Substitutions in a minibinder designed against flagellar protein FlgN

The target was flagellar protein FlgN from a Schekmanbacteria bacterium, or possibly one domain of it. Its site was a long stretch of helical surface, with leucine, isoleucine and valine side chains bordered by polar and charged residues. All structures and binding effects described here were computed, and however plausible, none was measured.

Target sequence: MNDNRLKLISQKVQLYQKIQDIASEERKEAARSNYTRILFLQEMRQQILNQIEKLDKTIETQSKDKQGVGGKKFKSKEESEAQGKVISLIKNILKIDEETLKVVNAHRDETLKKIKSIGDAKKQIEGYGGKKVKKSKIIDGSI

Starting 77-residue binder: NIEEELMLLKKLLKYLAGNAERFKKIAQKFKPDAYGGPGEIEEIEKRMKKLMKRIAPIIAELEEEIEEVEEEIKKEE

The two are predicted to dock like this:
Amino acid sequence: MNDNRLKLISQKVQLYQKIQDIASEERKEAARSNYTRILFLQEMRQQILNQIEKLDKTIETQSKDKQGVGGKKFKSKEESEAQGKVISLIKNILKIDEETLKVVNAHRDETLKKIKSIGDAKKQIEGYGGKKVKKSKIIDGSI
Amino acid sequence: NIEEELMLLKKLLKYLAGNAERFKKIAQKFKPDAYGGPGEIEEIEKRMKKLMKRIAPIIAELEEEIEEVEEEIKKEE
């Protein structure tokens, strides 16, 4: 009847699901170069990670109050399944974050090319004494 | 402006690395034989280390690039 441990683990699964949803949104926003939105989403993720850490501390404390002997404190089938979901969610979140890193790094590469182009154009103008060179519109190759 | 964009990118990369580190600490609390076997936890740790290893040099390069842009701005002041 008193299945408080499973309730806490189930809450943890829901929190990791929220993190996965946030990570997926960050991946979409990375493709749109909306980094301000991604940083806001990251702040939300940190709050959820803090809640997960609180849950883990509570779960740990409850495990300590068991004698560990005679009681079936190992795990139920339901607890094992919920922890398996947590592992699967973490793996998915990491995969999504790896994809986000790829996009962010590609954007960094493009930004560096823009900086070099501007520098080269300034050198050409300064040598000629002419007017500014308009920056080419940045057309992302991903289009 | 470009400096702001580079600083946003750096901040995002720091979050991604920090998230991987937090997951690594969480994964280290799972017992190898309890929740999906040792291979699952090892895979998670490997992916986290790989992600952090990829991010660190990118952050270092961004810090240099930001310093260069900041020096150009100061020169114009």

The binder laid two helices, joined by a loop, along this site. Each candidate was made from the running best and compared with it, and substitutions were carried forward only where stated.

L51I, in the second helix, left predicted binding about the same. Leucine had rested against target E98 and L101, whereas isoleucine reached only E98. A salt bridge from binder E76 to target K122 also disappeared, suggesting that neither lost contact was essential.

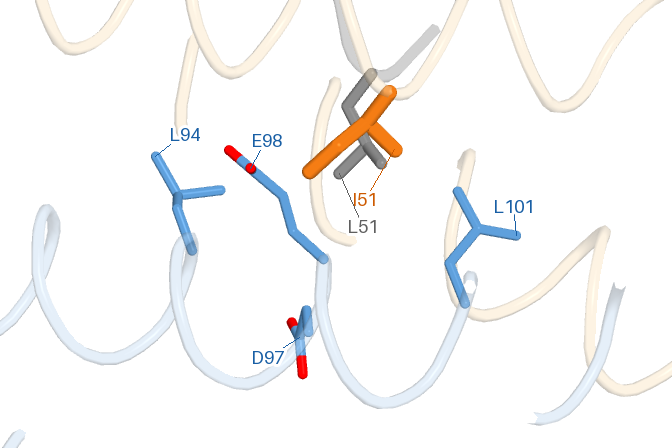
L51I is shown with the old side chain in gray, the new one in orange, and target L94, D97, E98 and L101 in blue. Dashes in these pictures mark polar contacts in a single prediction; a bond that most other predictions lack is treated as absent in the text.

The loop substitution D33F was predicted to be tolerated, without benefit. Aspartate had made no lasting contact, and phenylalanine lay against target K75. Contact with a flexible lysine in a target loop probably offered the ring little burial.

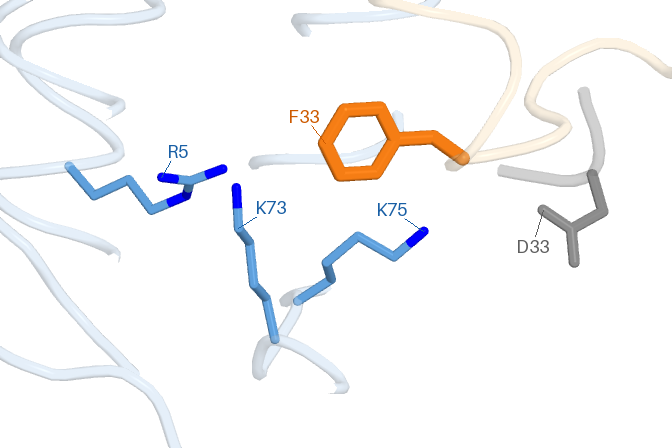
D33F is shown with target R5, K73 and K75, with the old binder overlaid on the new pose.

I55Y, in the second helix, was expected to reduce affinity greatly. Both side chains met target L101, but elsewhere binder F23 lost target I90, and binder F30 and I41 lost target I87, while binder L6 gained target I115. These distant changes suggested that the bulky ring shifted how the binder sat.

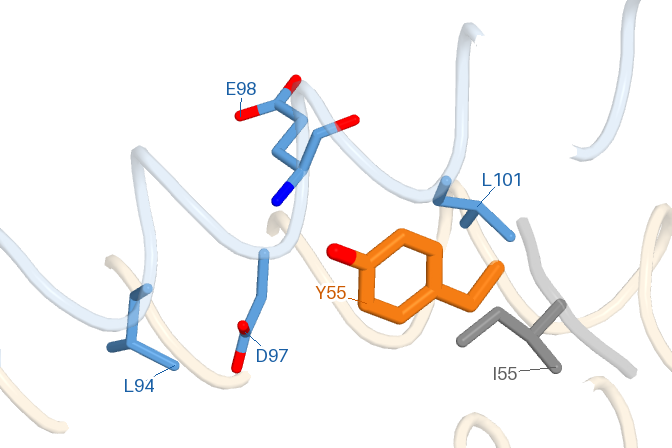
I55Y is shown with target L94, D97, E98 and L101.

With R54K, in the second helix, predicted binding was essentially unchanged. Lysine preserved both the positive charge and the contact with target L101, which the hydrocarbon stem of either side chain could presumably supply.

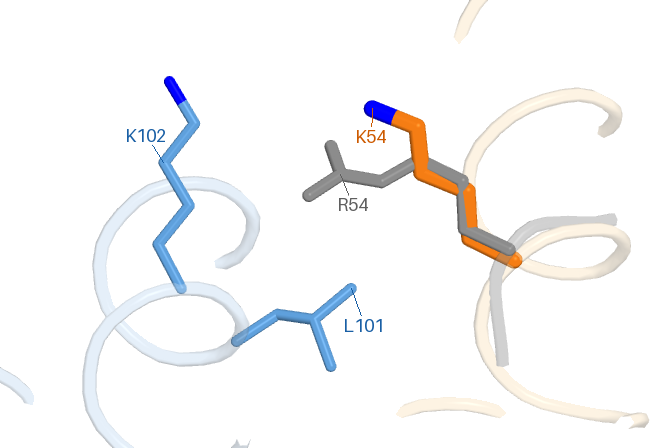
R54K is shown with target L101 and K102.

A candidate combining L12V, G37Y and E61L had stronger predicted binding and became the running best. In the first helix, V12 kept target Y35 and I38 and exchanged V104 for L39. In the loop, where glycine had had no steady partner, Y37 hydrogen-bonded to the backbone of target S80 and lay against G84 and I87. In the second helix, L61 only grazed target R108, with which glutamate had formed a salt bridge. The added loop contacts may have helped, but no substitution was tested alone.

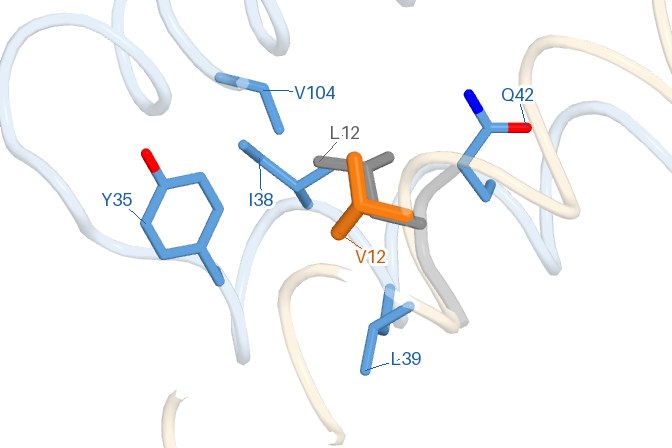
L12V is shown with target Y35, I38, L39, Q42 and V104.

Predicted binding was weaker with I44F, in the second helix. Phenylalanine retained the isoleucine's contacts with target I90 and K91 and added I87, but binder F23 lost target Y16. The rigid ring may have been too large to fit without disturbing nearby packing.

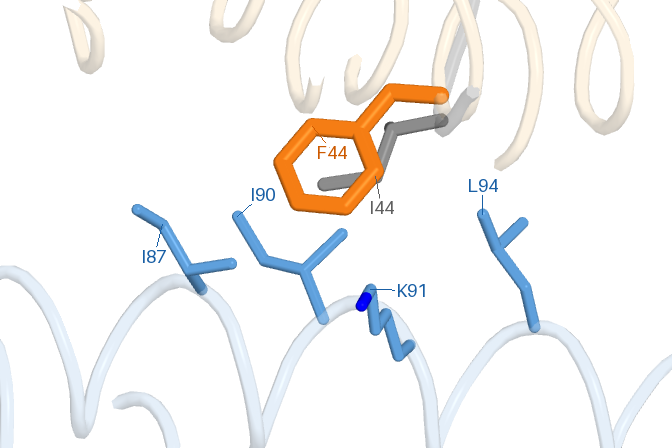
I44F is shown with target I87, I90, K91 and L94.

Predicted binding was stronger with I44L, which joined the running best. Like phenylalanine, leucine added target I87 to I90 and K91, so that contact alone could not explain the gain. Binder L9 also gained target V104, while binder L51 lost target L101. Leucine's shape probably suited this patch better than isoleucine's branching or an aromatic ring.

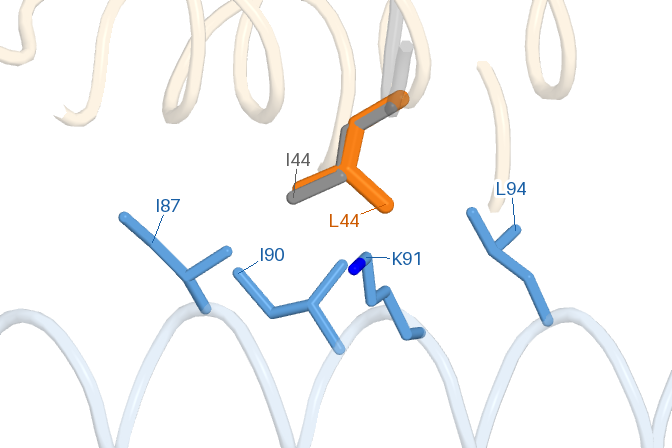
I44L is shown with target I87, I90, K91 and L94.

Together, L9R and E40L were predicted to be severely damaging. In the first helix, L9 had nestled among target Y35, V104, H107 and R108. Arginine kept the first two and hydrogen-bonded to target T111, while binder E5 lost its hydrogen bonds to target H107 and T111. In the second helix, L40 traded a salt bridge with target K91 for packing against I87 and K91, and binder E43 gained a bridge to that lysine. A positive charge beside target R108 was a plausible cause, although E40L could have contributed.

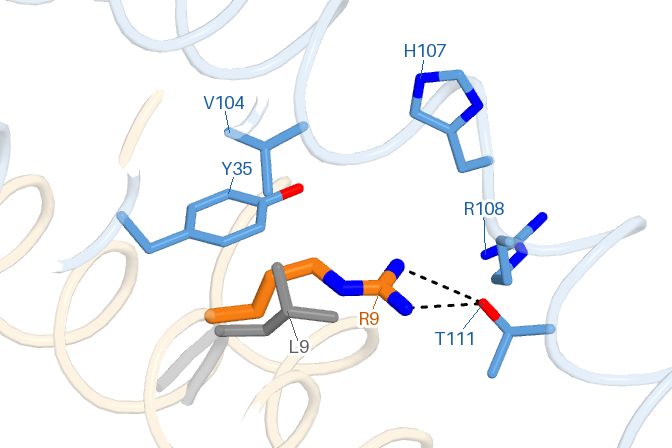
L9R is shown with target Y35, V104, H107, R108 and T111.

R47M and M48A, adjacent in the second helix, were expected to enhance affinity, and both were carried forward. R47 had formed a salt bridge with target E98, whereas M47 lay across target K91, L94 and K95. A48 still touched target L94, as methionine had, and binder L51 regained target L101. The pair may have fitted more closely around target L94, but their contributions could not be separated.

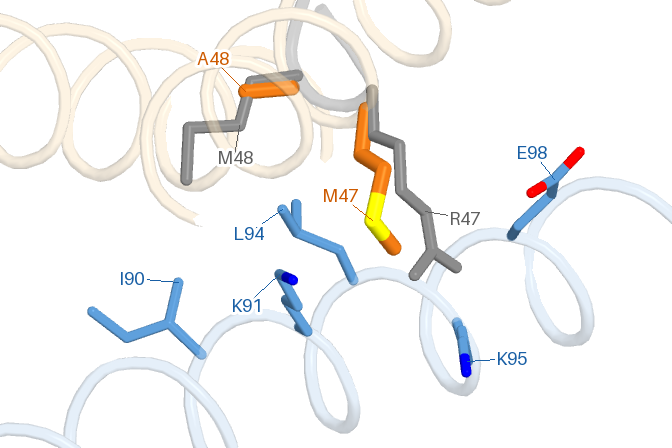
R47M and M48A are shown with target I90, K91, L94, K95 and E98.

E65D, in the second helix, made no appreciable difference to predicted binding. The shorter acid stayed against target L112 but lost the salt bridge to target R108, which gained contact with binder L61. That bridge appeared dispensable.

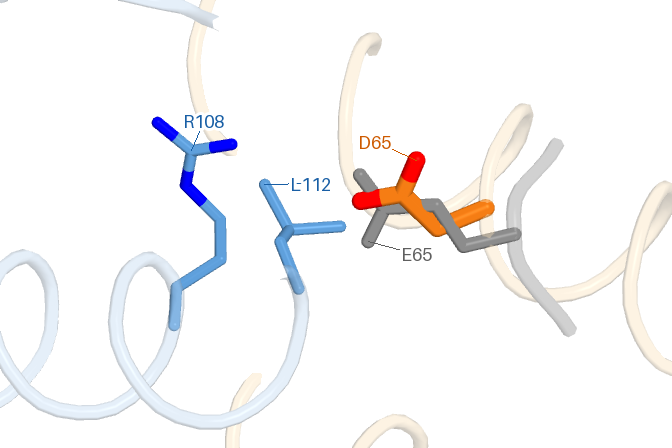
E65D is shown with target R108 and L112.

The combination of Y15N, G18K and F30L was predicted to be neutral. In the first helix, Y15 had spanned target L39, Q42, E43 and Q46, hydrogen-bonding to E43, whereas asparagine engaged only Q42, also with a hydrogen bond. K18 brushed target Q46, where glycine had made no steady contact. In the loop, L30 gave up target V86 and I87 and scarcely reached Q83. Gains elsewhere, including a hydrogen bond from the binder V12 backbone to target Q42, may have offset the lost aromatic packing.

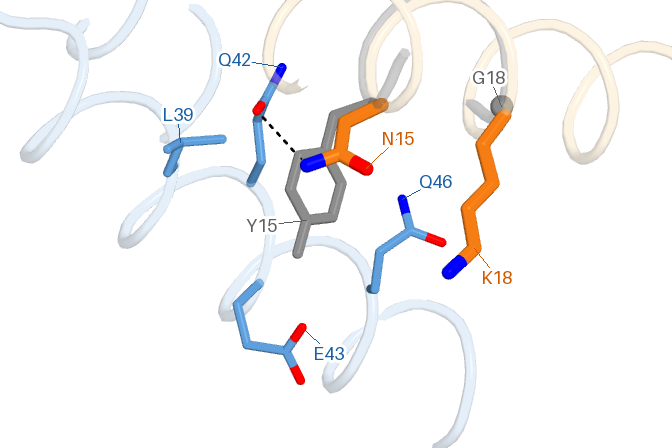
Y15N and G18K are shown with target L39, Q42, E43 and Q46.

Modelled affinity held steady with I58L and E72A, both in the second helix. Leucine met target N105 just as isoleucine had, and neither residue at binder position 72 made a lasting target contact, so the interface changed little.

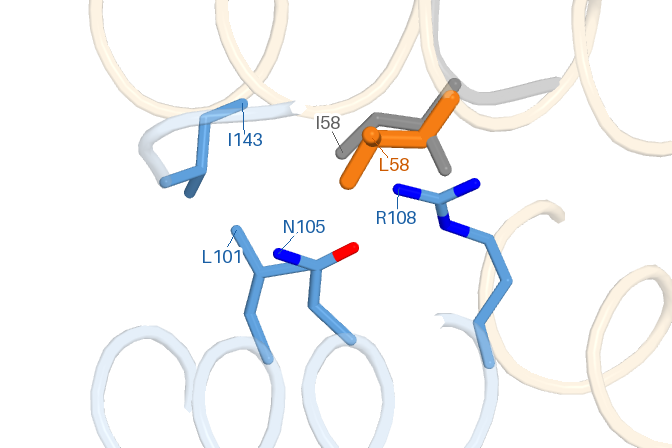
I58L is shown with target L101, N105, R108 and I143.

D33E was expected to leave affinity much as it was. Aspartate had skimmed target K75, whereas glutamate formed a salt bridge with target K72, and another arose between binder K29 and target E60. Such peripheral ion pairs probably gained little over interactions with water.

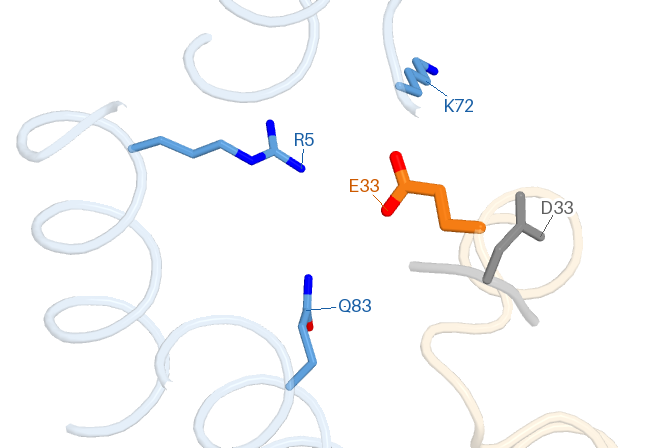
D33E is shown with target R5, K72 and Q83, with the old binder overlaid on the new pose.

L13V with E65D was predicted to be tolerated but brought no advantage. In the first helix, valine kept target V104 and added L101. This time D65 held the salt bridge to target R108 and lost L112. Binder I58 also replaced L51 against target L101, so contacts seemed mainly to be redistributed.

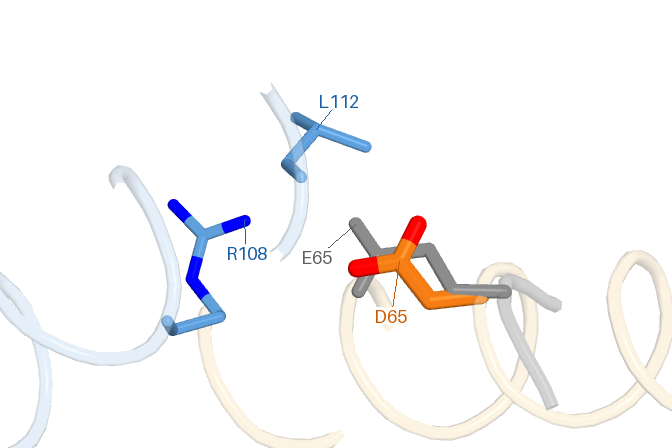
E65D is shown with target R108 and L112.

For V69E, in the second helix, predicted binding stayed level. Valine and glutamate each made only glancing contact with target I115, suggesting a position exposed enough to accept a charge.

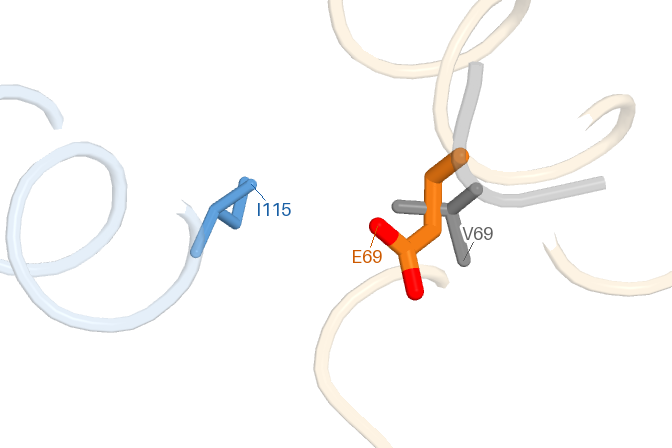
V69E is shown with target I115.

A candidate carrying R22F, Y35L and E65Q roughly matched the running best in predicted affinity. In the first helix, R22 had hydrogen-bonded to target Q46 and N50 and formed a salt bridge with E53. Phenylalanine lost these, kept target L49 and added I52. Binder L35, in the loop, lost the tyrosine's contact with target Q83, while Q65 kept target L112 and exchanged the R108 bridge for contact with I115. New nonpolar contacts may have balanced the polar losses.

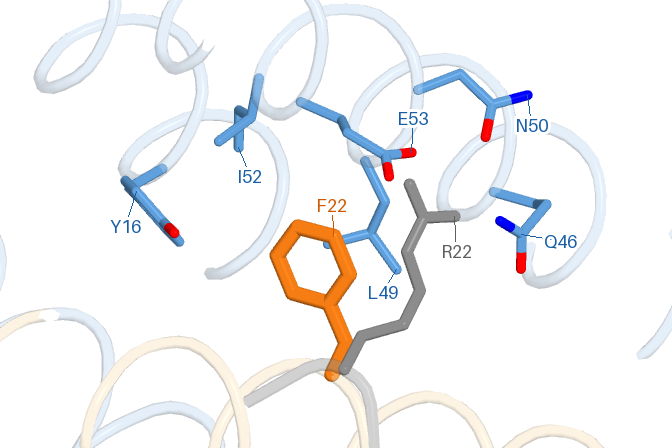
R22F is shown with target Y16, Q46, L49, N50, I52 and E53.

With I55M and I58N, predicted binding was much weaker. M55 still met target L101, and N58 replaced packing against target N105 with hydrogen bonds to N105 and R108. However, binder L9, L16 and A48 lost target V104, L101 and L94, respectively. The new hydrogen bonds apparently did not compensate for looser hydrophobic packing, which either substitution could have caused.

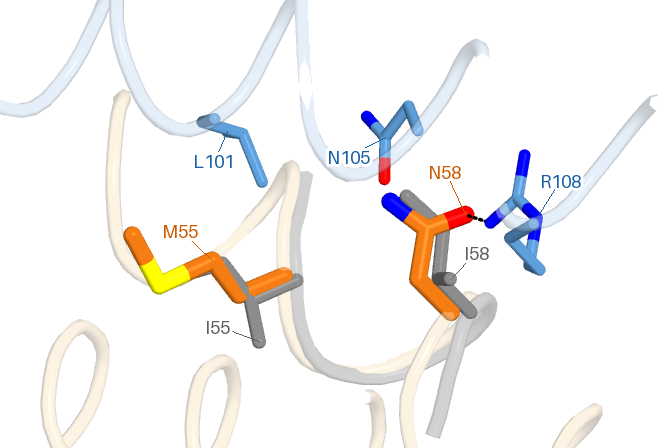
I58N and I55M are shown with target L101, N105 and R108.

D33E with I55T had little effect on expected affinity. E33 lost the aspartate's faint contact with target K75 and this time found no steady partner. Threonine only just reached target L101, against which isoleucine had rested. Taken with the tyrosine and methionine results, this suggested that binder position 55 accepted a smaller side chain more readily than a longer one.

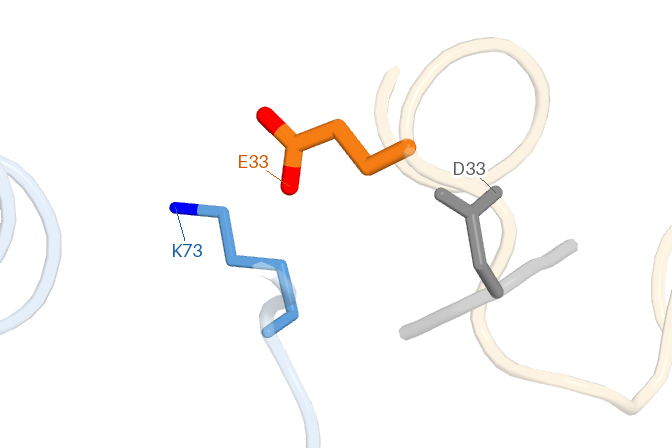
D33E is shown with target K73, with the old binder overlaid on the new pose.

The best design overall carried L12V, G37Y, I44L, R47M, M48A and E61L. Its predicted binding was far stronger than that of the starting binder, and its interface was modelled with confidence. Binder Y37 and L61 were not among its steady contacts, leaving their contributions uncertain.

Final binder sequence: NIEEELMLLKKVLKYLAGNAERFKKIAQKFKPDAYGYPGEIEELEKMAKKLMKRIAPIIALLEEEIEEVEEEIKKEE

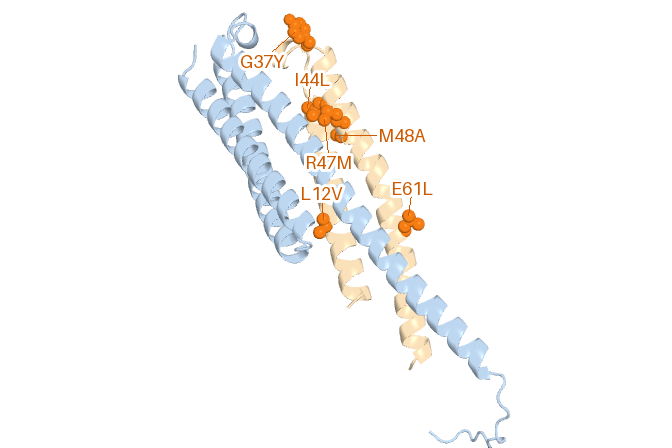
The final complex is shown with the target in pale blue, the binder in pale orange and side chains that differ from the start as orange spheres.

The predictions favored a closely fitted hydrophobic face spanning both binder helices. Binder L9, V12, L13 and L16 supplied aliphatic side chains around target Y35, I38, L39, L101 and V104, while the ring of binder F23 covered target L49, I90, I93 and L94. Against target I90, K91 and L94, the preferred residues were leucine at binder position 44 and the pairing of methionine at 47 with alanine at 48. Position 55 suited a compact side chain facing target L101, and position 58 accepted isoleucine or leucine. Polar binder residues bordered this face, with E5 hydrogen-bonding to target H107 and T111, and N19 to target Q42 and Q46, although neither was substituted.

The predictions disfavored aromatic bulk at binder positions 44 and 55. Less certainly, because these came only in pairs, they argued against arginine at 9, leucine at 40, methionine at 55 and asparagine at 58. Changes at peripheral positions such as 33, 65, 69 and 72 made little difference, so predicted affinity appeared to depend more on side-chain fit along the hydrophobic stretch than on extra salt bridges or hydrogen bonds.